# Side chains for a greasy patch on a thioredoxin family protein

A patch of isoleucine, methionine and proline gives a binder plenty to cover but little to steer by, because one nonpolar contact is chemically much like another. On this target, a thioredoxin family protein from Ohtaekwangia sp., such a patch lies beside hydroxyl groups, backbone and an acidic side chain. The problem is to cover the greasy part while suiting its polar edge.

The target sequence, possibly one domain of the full protein: MESLKHVTGIHPGISLQGFSLIYLYTDWCIPCAMMAPVLDNFSKSTNTTVIPVNIEKRPAEASIFEVYDIPTFILFKDAEVVWQHSGIISETTLREIVQSIQKTQ

The starting design, a 65-residue minibinder: PEEEVEEAMEEIYKLLEEYGFENLSEEKQEFLSQMLEWVSNNRDKFDEELLAEMIAFVREILENQ

Predicted structure:
């Protein structure tokens, strides 16, 4: 069980089919707080599963990704990383990234 | 986009004056102050859409007091 979660860097919430977005944040992070409405609208407007990971409260989950910049977004398609970004980002950019990857598949 | 950031900051200051910044809870006052300081120090990170999203977020904070 635990070896499957660790082997590929896959978080257990990531869909084996389709898009998943890992969102790494903390409660004290001002730009992270600004992303809350962006992610809410993004998840409602796409079929992407958003998985928020608080790196201070859930360090074991966060360690899978070895990321130190926050906020950080890691987009998975079919359990494989297809895009990564650190820093604030708009809903439109997130949607366009997903759409672009869908067209190449 | 420094001019666009300045315009967005001015709109936020007008909202704060309209709603009465001093009437907000201490938690909201501190958050808004820290947010505005962060924006001022990170102007190069914003485009027009992010600025519009920020203004909408501030308005929501003010309307839910």
């Amino acid at each position: 069980m635990e070896s499957l979660k660790h082997v590929t860097g896959i978080h257990p919430g990531i869909s084996l089919q389709g898009f998943s977005l890992i969102y790494l944040y903390t409660d004290w992070c001002i730009p992270c707080a600004m992303m809350a409405p962006v992610l809410d609208n993004f998840s409602k407007s796409t079929n992407t599963t958003v998985i928020p990971v608080n790196i201070e409260k859930r360090p074991a989950e966060a360690s899978i990704f070895e990321v130190y910049d926050i906020p950080t977004f890691i987009l998975f398609k079919d359990a494989e990383v297809v895009w990564q970004h650190s820093g604030i980002i708009s809903e439109t950019t997130l949607r366009e990234i997903v759409q672009s990857i869908q067209k190449t598949q | 986009p420094e001019e666009e950031v300045e315009e967005a900051m001015e709109e936020i200051y007008k909202l704060l004056e309209e709603y009465g910044f001093e009437n907000l809870s201490e938690e909201k006052q501190e958050f808004l102050s820290q947010m505005l300081e962060w924006v001022s120090n990170n102007r190069d990170k914003f485009d027009e859409e992010l600025l519009a999203e920020m203004i909408a977020f501030v308005r929501e904070i003010l309307e839910n007091q």

All structures and changes in binding here come from computation, not measurement.

On the target, a helical stretch presents Ile30, Pro31, Ala33, Met34, Pro37 and Val38, while a loop carries Ile88, Ile89 and Ser90 into a helix bearing Glu91 and Thr92. The binder meets these with its second and third helices and the loop between them. Each round modifies the best design so far, called the reference, and is judged against it.

## Round 1: Glu49Ile + Leu50Thr

The Glu49Ile + Leu50Thr variant is a far poorer predicted binder than the starting design, which remains the reference. Both positions lie in the binder's third helix. Glu49 hydrogen bonds to target Ser90 and Thr92, including the Thr92 backbone, while Leu50 rests against target Ile88, Ile89 and Ser90.

The variant cannot be placed reliably on the target, so its contacts are unknown. Isoleucine has no polar group to continue the hydrogen bonds, and threonine is shorter and less greasy than leucine. Either change could be responsible.

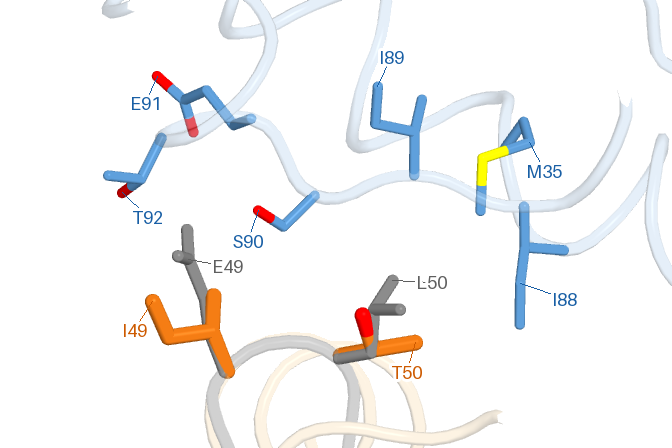
Glu49Ile + Leu50Thr laid onto the reference pose near target Ile88 to Thr92, with old side chains gray, new ones orange and target residues blue. Here and below, any dashes link polar atoms that lie close in one sampled model; the text counts only contacts that most of the models share.

## Round 2: Phe31Tyr + Lys45Gln + Glu53Gln

Together, Phe31Tyr + Lys45Gln + Glu53Gln come out ahead in the prediction, and the variant becomes the reference. In the second helix, Tyr31 keeps phenylalanine's contacts with target Ile30 and Ala33 and adds a hydrogen bond to the Ile30 backbone. Gln45 touches target Ile88 as lysine did, and also hydrogen bonds to its backbone.

In the third helix, Glu53 had bonded to the backbone of target Glu91, at the price of bringing negative charges together. Neutral Gln53 gives up both the bond and the repulsion and lies against target Val38. The new backbone bonds and the charge relief plausibly outweigh the contacts that binder Met35, Trp38 and Phe46 lose with target Met34, though no single substitution can take the credit.

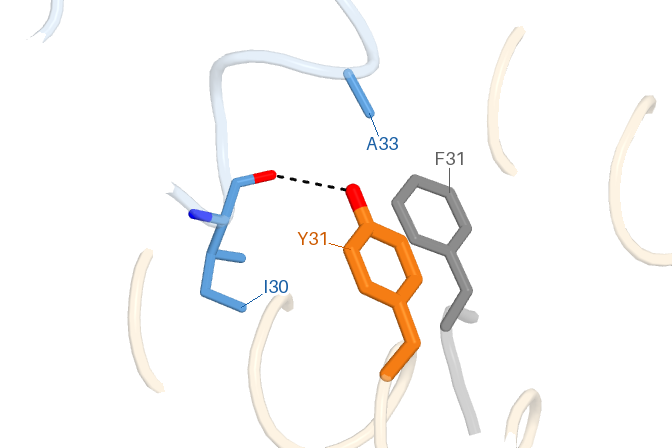
Phe31Tyr beside target Ile30 and Ala33.

## Round 3: Glu49Leu

Glu49Leu alone is predicted to be severely damaging, and it is dropped. In the reference, the binder's glutamate hydrogen bonds to target Ser90 and Thr92, although it sits close to the like charge of Glu91. No dependable bound structure emerges with leucine.

Removing that repulsion might have seemed attractive, but leucine also leaves the target's hydroxyl groups without their partner. The likely lesson is that polar contacts here are worth more than the nearby charge costs.

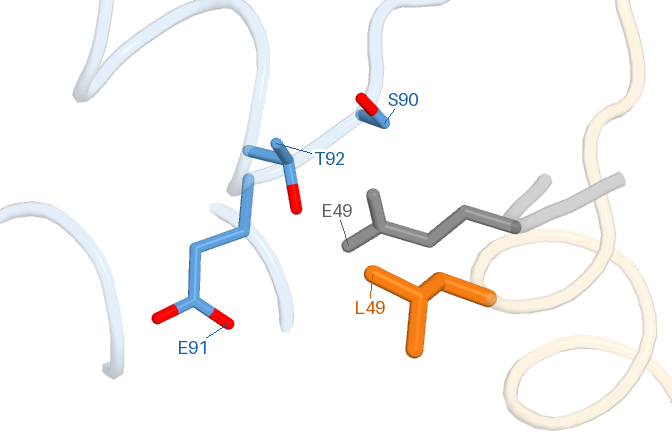
Glu49Leu next to target Ser90, Glu91 and Thr92.

## Round 4: Gln45Phe + Phe46Trp + Leu50Gln

With Gln45Phe + Phe46Trp + Leu50Gln, predicted binding is much weaker, so the reference stands. All three original side chains touch target Ile88, including Phe46 from the binder's connecting loop, and the variant has no clear binding position.

Phenylalanine at 45 cannot make glutamine's backbone hydrogen bond, tryptophan needs extra room at 46, and glutamine at 50 brings an amide to a largely nonpolar spot. Their individual costs cannot be separated.

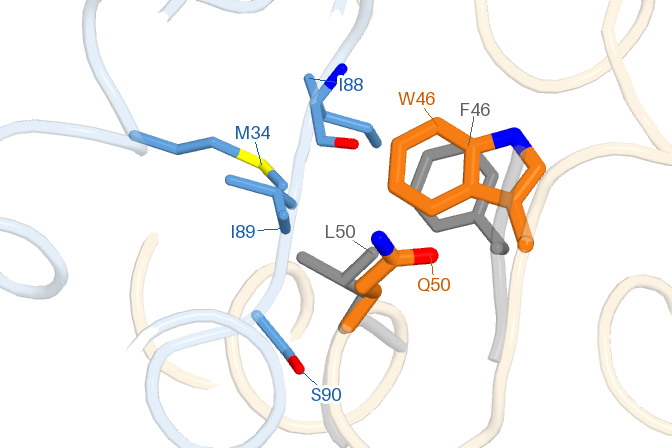
Leu50Gln and Phe46Trp overlaid on the reference pose, with target Met34, Ile88, Ile89 and Ser90.

## Round 5: Gln53Leu

Gln53Leu outperforms the reference in silico and replaces it. Where glutamine touched target Val38, leucine settles against target Met34. A branched hydrocarbon suits methionine's flexible, nonpolar side chain and can be buried without stripping water from an amide, which probably explains the gain.

Binder Glu49 loses its hydrogen bond to target Ser90 in this model while keeping one to Thr92. The Ser90 bond therefore appears dispensable.

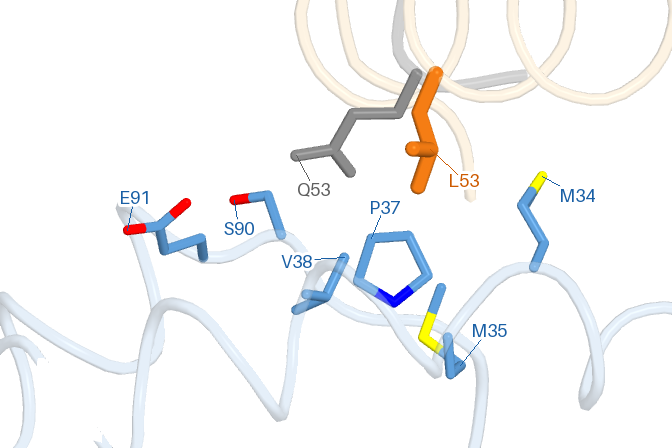
Gln53Leu among target Met34, Met35, Pro37, Val38, Ser90 and Glu91.

## Round 6: Phe46Arg + Phe57Leu

The pair Phe46Arg + Phe57Leu falls far behind in the prediction and is not kept. Binder Phe46 covers target Ile88, while Phe57, in the third helix, covers target Ala33 and Met34.

The model finds no convincing arrangement for the variant. Arginine would put a charge against isoleucine, and leucine offers less surface than an aromatic ring, so both sides of the patch may suffer.

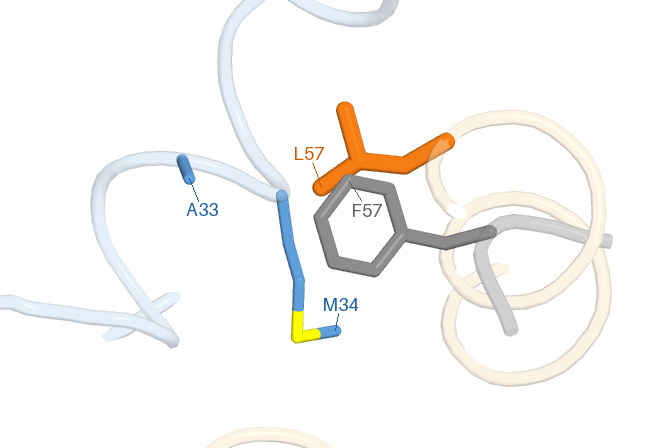
Phe57Leu facing target Ala33 and Met34.

## Round 7: Gln45Ile + Glu49Tyr

Gln45Ile + Glu49Tyr underperforms badly in silico, leaving the reference unchanged. The substitutions replace the binder's hydrogen bonding partners for the target's Ile88 backbone and Thr92, and how the variant would sit is uncertain.

Isoleucine cannot bond through its side chain. Tyrosine can, but its hydroxyl is at the far end of a rigid ring and may be unable to stand in for a carboxylate.

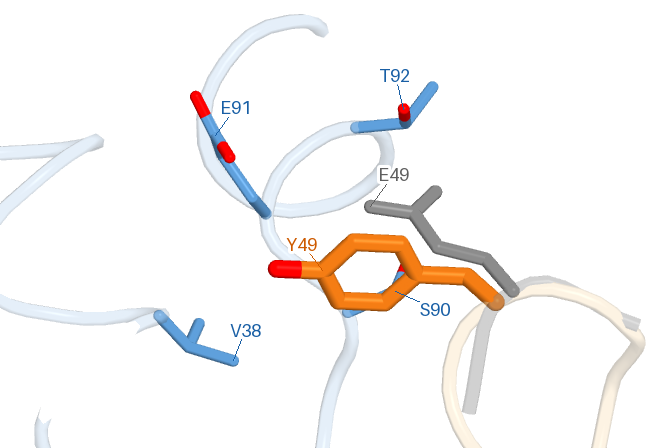
Glu49Tyr superposed on the reference pose near target Val38, Ser90, Glu91 and Thr92.

## Round 8: Gln45Glu + Glu49Phe + Leu53Met

Combining Gln45Glu + Glu49Phe + Leu53Met gives a much poorer predicted binder, which is set aside. There is no trustworthy complex from which to read new contacts.

Glutamate has glutamine's shape but lacks its hydrogen bond donor, which may matter at the target's Ile88 backbone. Methionine replaces the leucine lying on target Met34. Phenylalanine cannot bond to target Thr92, and given round 3, losing Glu49 could be explanation enough.

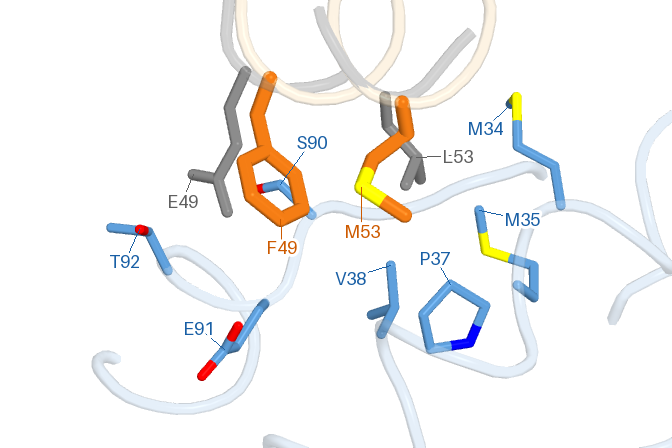
Glu49Phe and Leu53Met placed on the reference pose, with target Met34, Val38 and Ser90 to Thr92 among the neighbors.

## Round 9: Tyr31Ser + Leu50Gln

Predicted binding is far weaker for Tyr31Ser + Leu50Gln, and the reference holds. Binder Tyr31 had leaned on target Ile30 and bonded to its backbone, while Leu50 had covered target Ile88 through Ser90.

The variant's placement is unresolved. Serine keeps a hydroxyl but has neither tyrosine's reach nor its ring, and glutamine again makes position 50 polar, so nonpolar cover is probably lost in both places.

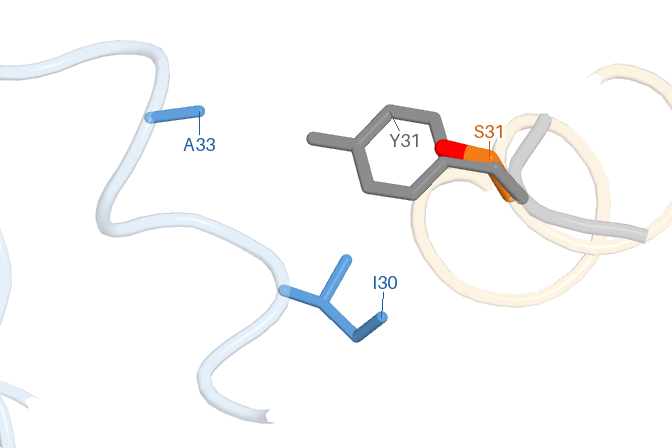
Tyr31Ser mapped onto the reference pose beside target Ile30 and Ala33.

## Round 10: Gln34Ile + Leu50Phe

Gln34Ile + Leu50Phe is predicted to be highly damaging and is discarded. Gln34, in the binder's second helix, touches target Ile30, and Leu50 fits against the target's loop.

Both replacements are hydrophobic, yet no credible complex results, so greasiness alone is evidently not enough. Phenylalanine may be too bulky for leucine's space, or isoleucine's branching near the backbone may sit poorly in the helix.

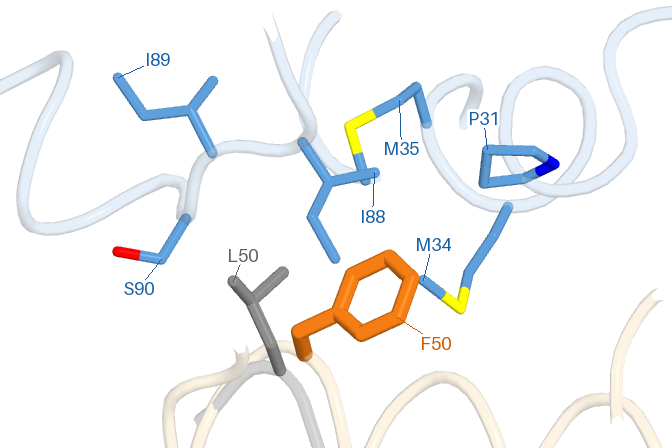
Leu50Phe laid over the reference pose, amid target Pro31, Met34, Met35 and Ile88 to Ser90.

## Round 11: Met35Arg + Leu50Val + Phe57Met

The triple substitution Met35Arg + Leu50Val + Phe57Met comes out far behind in the prediction and is not carried forward. In the reference, binder Met35 touches target Ile30, Leu50 touches the Ile88 loop, and Phe57 touches target Ala33 and Met34.

Without a reliable model of the variant, only chemistry offers reasons. Arginine brings charge to a nonpolar contact, valine shortens the reach at 50, and methionine trades a flat ring for a flexible chain.

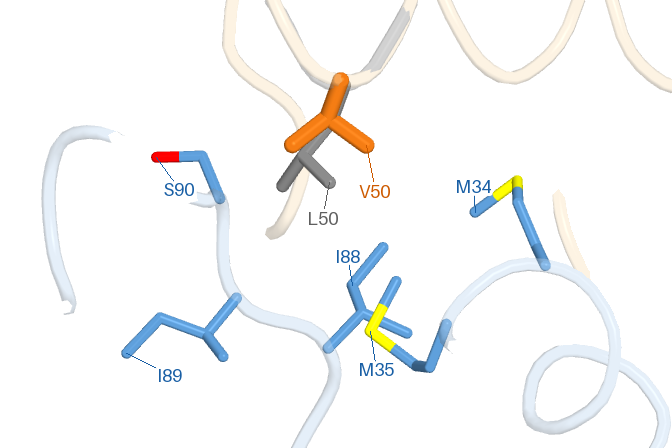
Leu50Val set onto the reference pose near target Met34, Met35 and Ile88 to Ser90.

## Round 12: Met35Leu + Met54Leu

Met35Leu + Met54Leu yields a better predicted binder and becomes the reference. Leu35, in the second helix, still touches target Ile30, and Leu54, in the third, still touches target Met34.

Since the partners are unchanged, the contacts do not explain the gain. Leucine favors helices and has fewer rotatable bonds than methionine, so it may provide similar cover with less flexibility to lose on binding. Either position, or both, could be contributing.

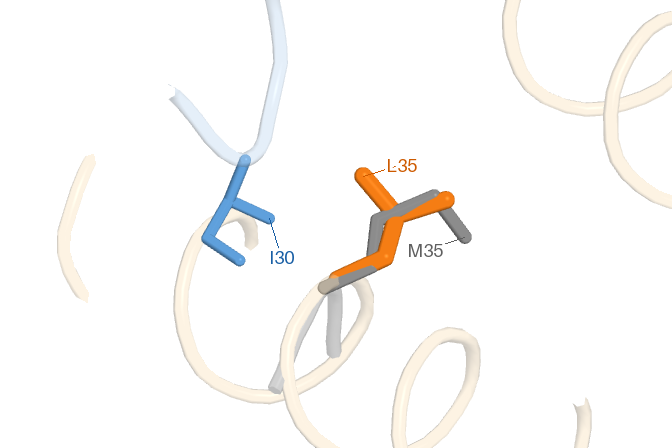
Met35Leu against target Ile30.

## Round 13: Gln45Leu + Leu50Ser + Phe57Glu

Gln45Leu + Leu50Ser + Phe57Glu underperforms by a wide margin in silico, and the reference stays. The variant finds no well-defined place on the target.

Each substitution reverses the character of a contact. Leucine removes the amide that bonds to the target's Ile88 backbone, serine leaves little to cover that loop, and glutamate offers a charge to target Ala33 and Met34. Any of these could contribute.

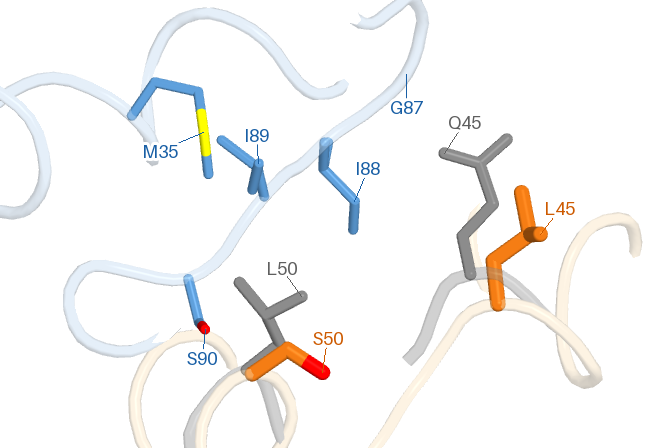
Leu50Ser and Gln45Leu overlaid on the reference pose, with target Met35 and Gly87 to Ser90.

## Round 14: Gln34Leu + Leu53Met

For Gln34Leu + Leu53Met, predicted binding is weaker, and neither substitution is kept. Binder Leu34 touches target Ile30 just as glutamine did. Met53, however, leaves target Met34 for Val38, the partner Gln53 once had.

Binder Glu49 is no longer close to target Glu91, but that relief does not rescue the design. The result fits the idea that position 53 serves best on Met34, although Gln34Leu may share the blame.

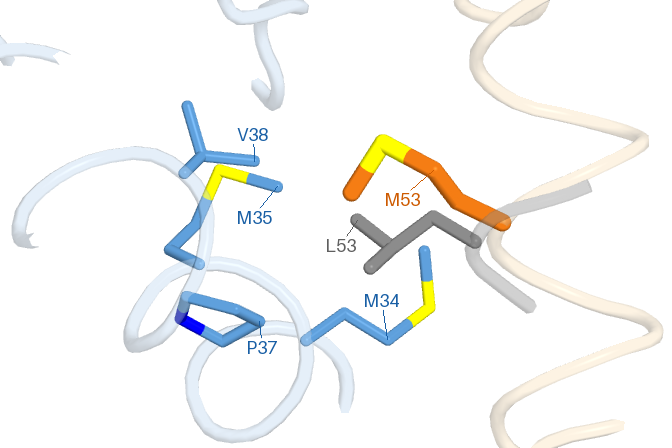
Leu53Met with target Met34, Met35, Pro37 and Val38.

## Round 15: Ala8Thr

Ala8Thr is predicted to be tolerated, scoring about level with the reference, which is retained. Position 8 is in the binder's first helix, and neither side chain makes lasting contact with the target, consistent with the lack of effect.

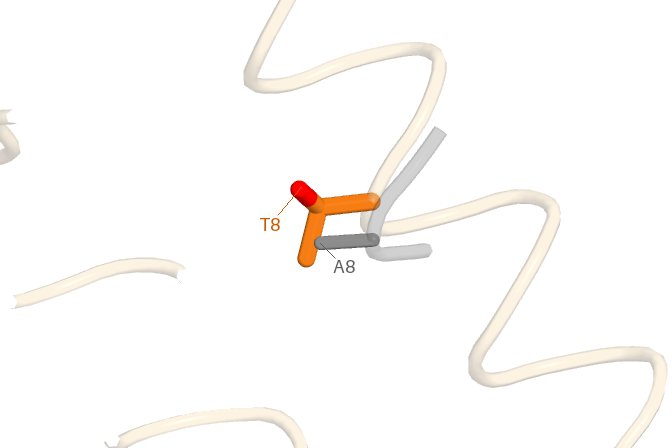
Ala8Thr, with no target residue near enough to draw.

## Round 16: Glu26Pro + Asn42Ser + Glu48Asp

Glu26Pro + Asn42Ser + Glu48Asp is predicted to be advantageous and gives a new reference. Positions 26 and 42 are in the binder's second helix and 48 is in its third, and none touches the target consistently before or after.

Elsewhere, binder Trp38 regains contact with target Met34, while Tyr31 loses its backbone hydrogen bond to target Ile30 and Gln34 stops touching that residue. The substitutions may subtly reshape the binder, since proline can stiffen the start of a helix, but the cause of the gain is unclear.

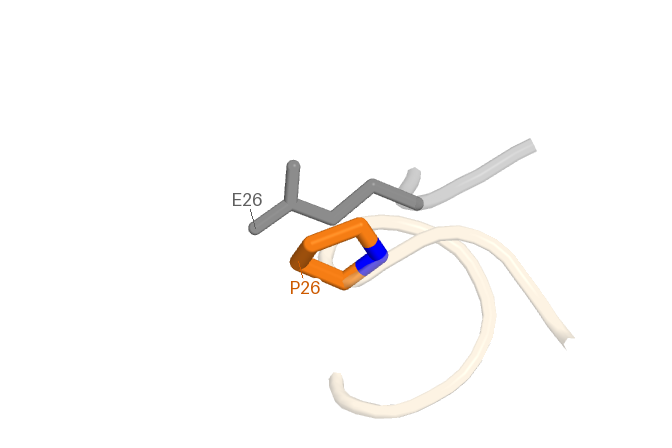
Glu26Pro, with no target residue within drawing range.

## Round 17: Met9Leu + Tyr31Phe

The Met9Leu + Tyr31Phe variant is a much poorer predicted binder, so the reference is unchanged. Position 9, in the first helix, has no regular target contact either way, and Phe31 rests on target Ile30 as tyrosine did. Binder Gln34 returns to Ile30, while Trp38 loses target Met34.

These shifts hardly explain so large a drop. Tyrosine's hydrogen bond was already absent, and Trp38 also lost Met34 in round 2, when the prediction improved. Met9Leu might disturb the binder's own packing, but the pair cannot be disentangled.

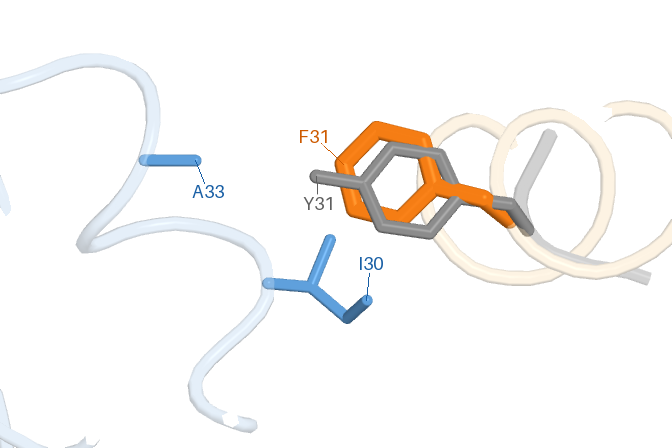
Tyr31Phe alongside target Ile30 and Ala33.

## Round 18: Glu27Lys

Glu27Lys leaves predicted binding essentially unchanged and is not adopted. This second-helix position has no persistent target contact with either residue, which is probably why reversing its charge matters so little.

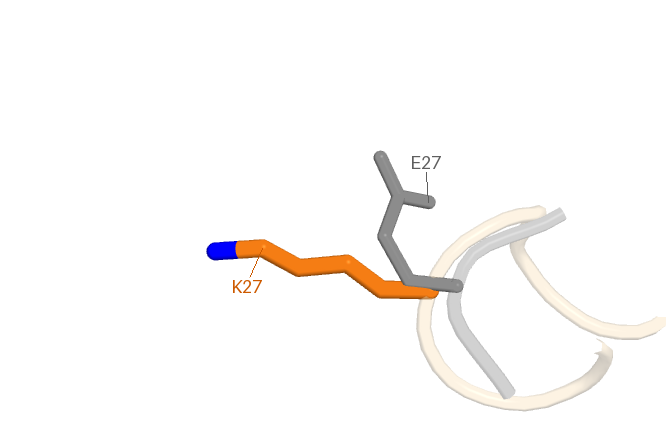
Glu27Lys, with no target residue close enough to show.

## What this target wants from a binder

The best design is the reference from round 16, a far better predicted binder than the start, with a confidently modelled interface. Relative to the start it carries Glu26Pro + Phe31Tyr + Met35Leu + Asn42Ser + Lys45Gln + Glu48Asp + Glu53Leu + Met54Leu.

The final sequence: PEEEVEEAMEEIYKLLEEYGFENLSPEKQEYLSQLLEWVSNSRDQFDDELLALLIAFVREILENQ

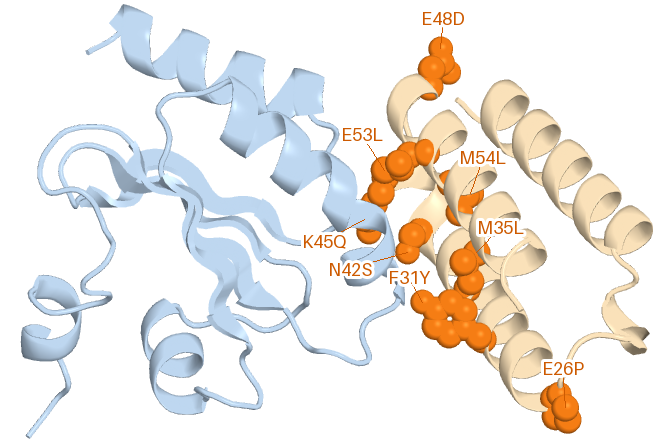
The final complex, with the target pale blue, the binder pale orange and side chains that differ from the start as orange spheres.

The predictions favor well-fitted leucine and aromatic side chains over the greasy patch. Binder Tyr31 and Leu35 cover target Ile30, and Leu53, Leu54 and Phe57 gather around target Met34, with Phe57 also reaching Ala33. Binder Trp38, never substituted, spans target Pro31, Met34 and Ile88, while Phe46 and Leu50 cover the Ile88 loop. Every variant that replaces Leu50, whether with something smaller, larger or polar, fares far worse, though always alongside other substitutions.

At the edge, the predictions favor hydrogen bonding side chains: glutamine at binder position 45 for the target's Ile88 backbone, and glutamate at 49 for target Thr92. The evidence is firmest at 49, where leucine alone causes a large predicted loss, and at 53, where leucine alone improves on glutamine.

They argue against making those edge positions greasy, putting charged or small polar residues on the patch, shrinking its aromatic cover, or keeping an acid at 53 near target Glu91. Positions away from the interface can be neutral, as 8 and 27 are, but the predictions suggest that some still influence binding.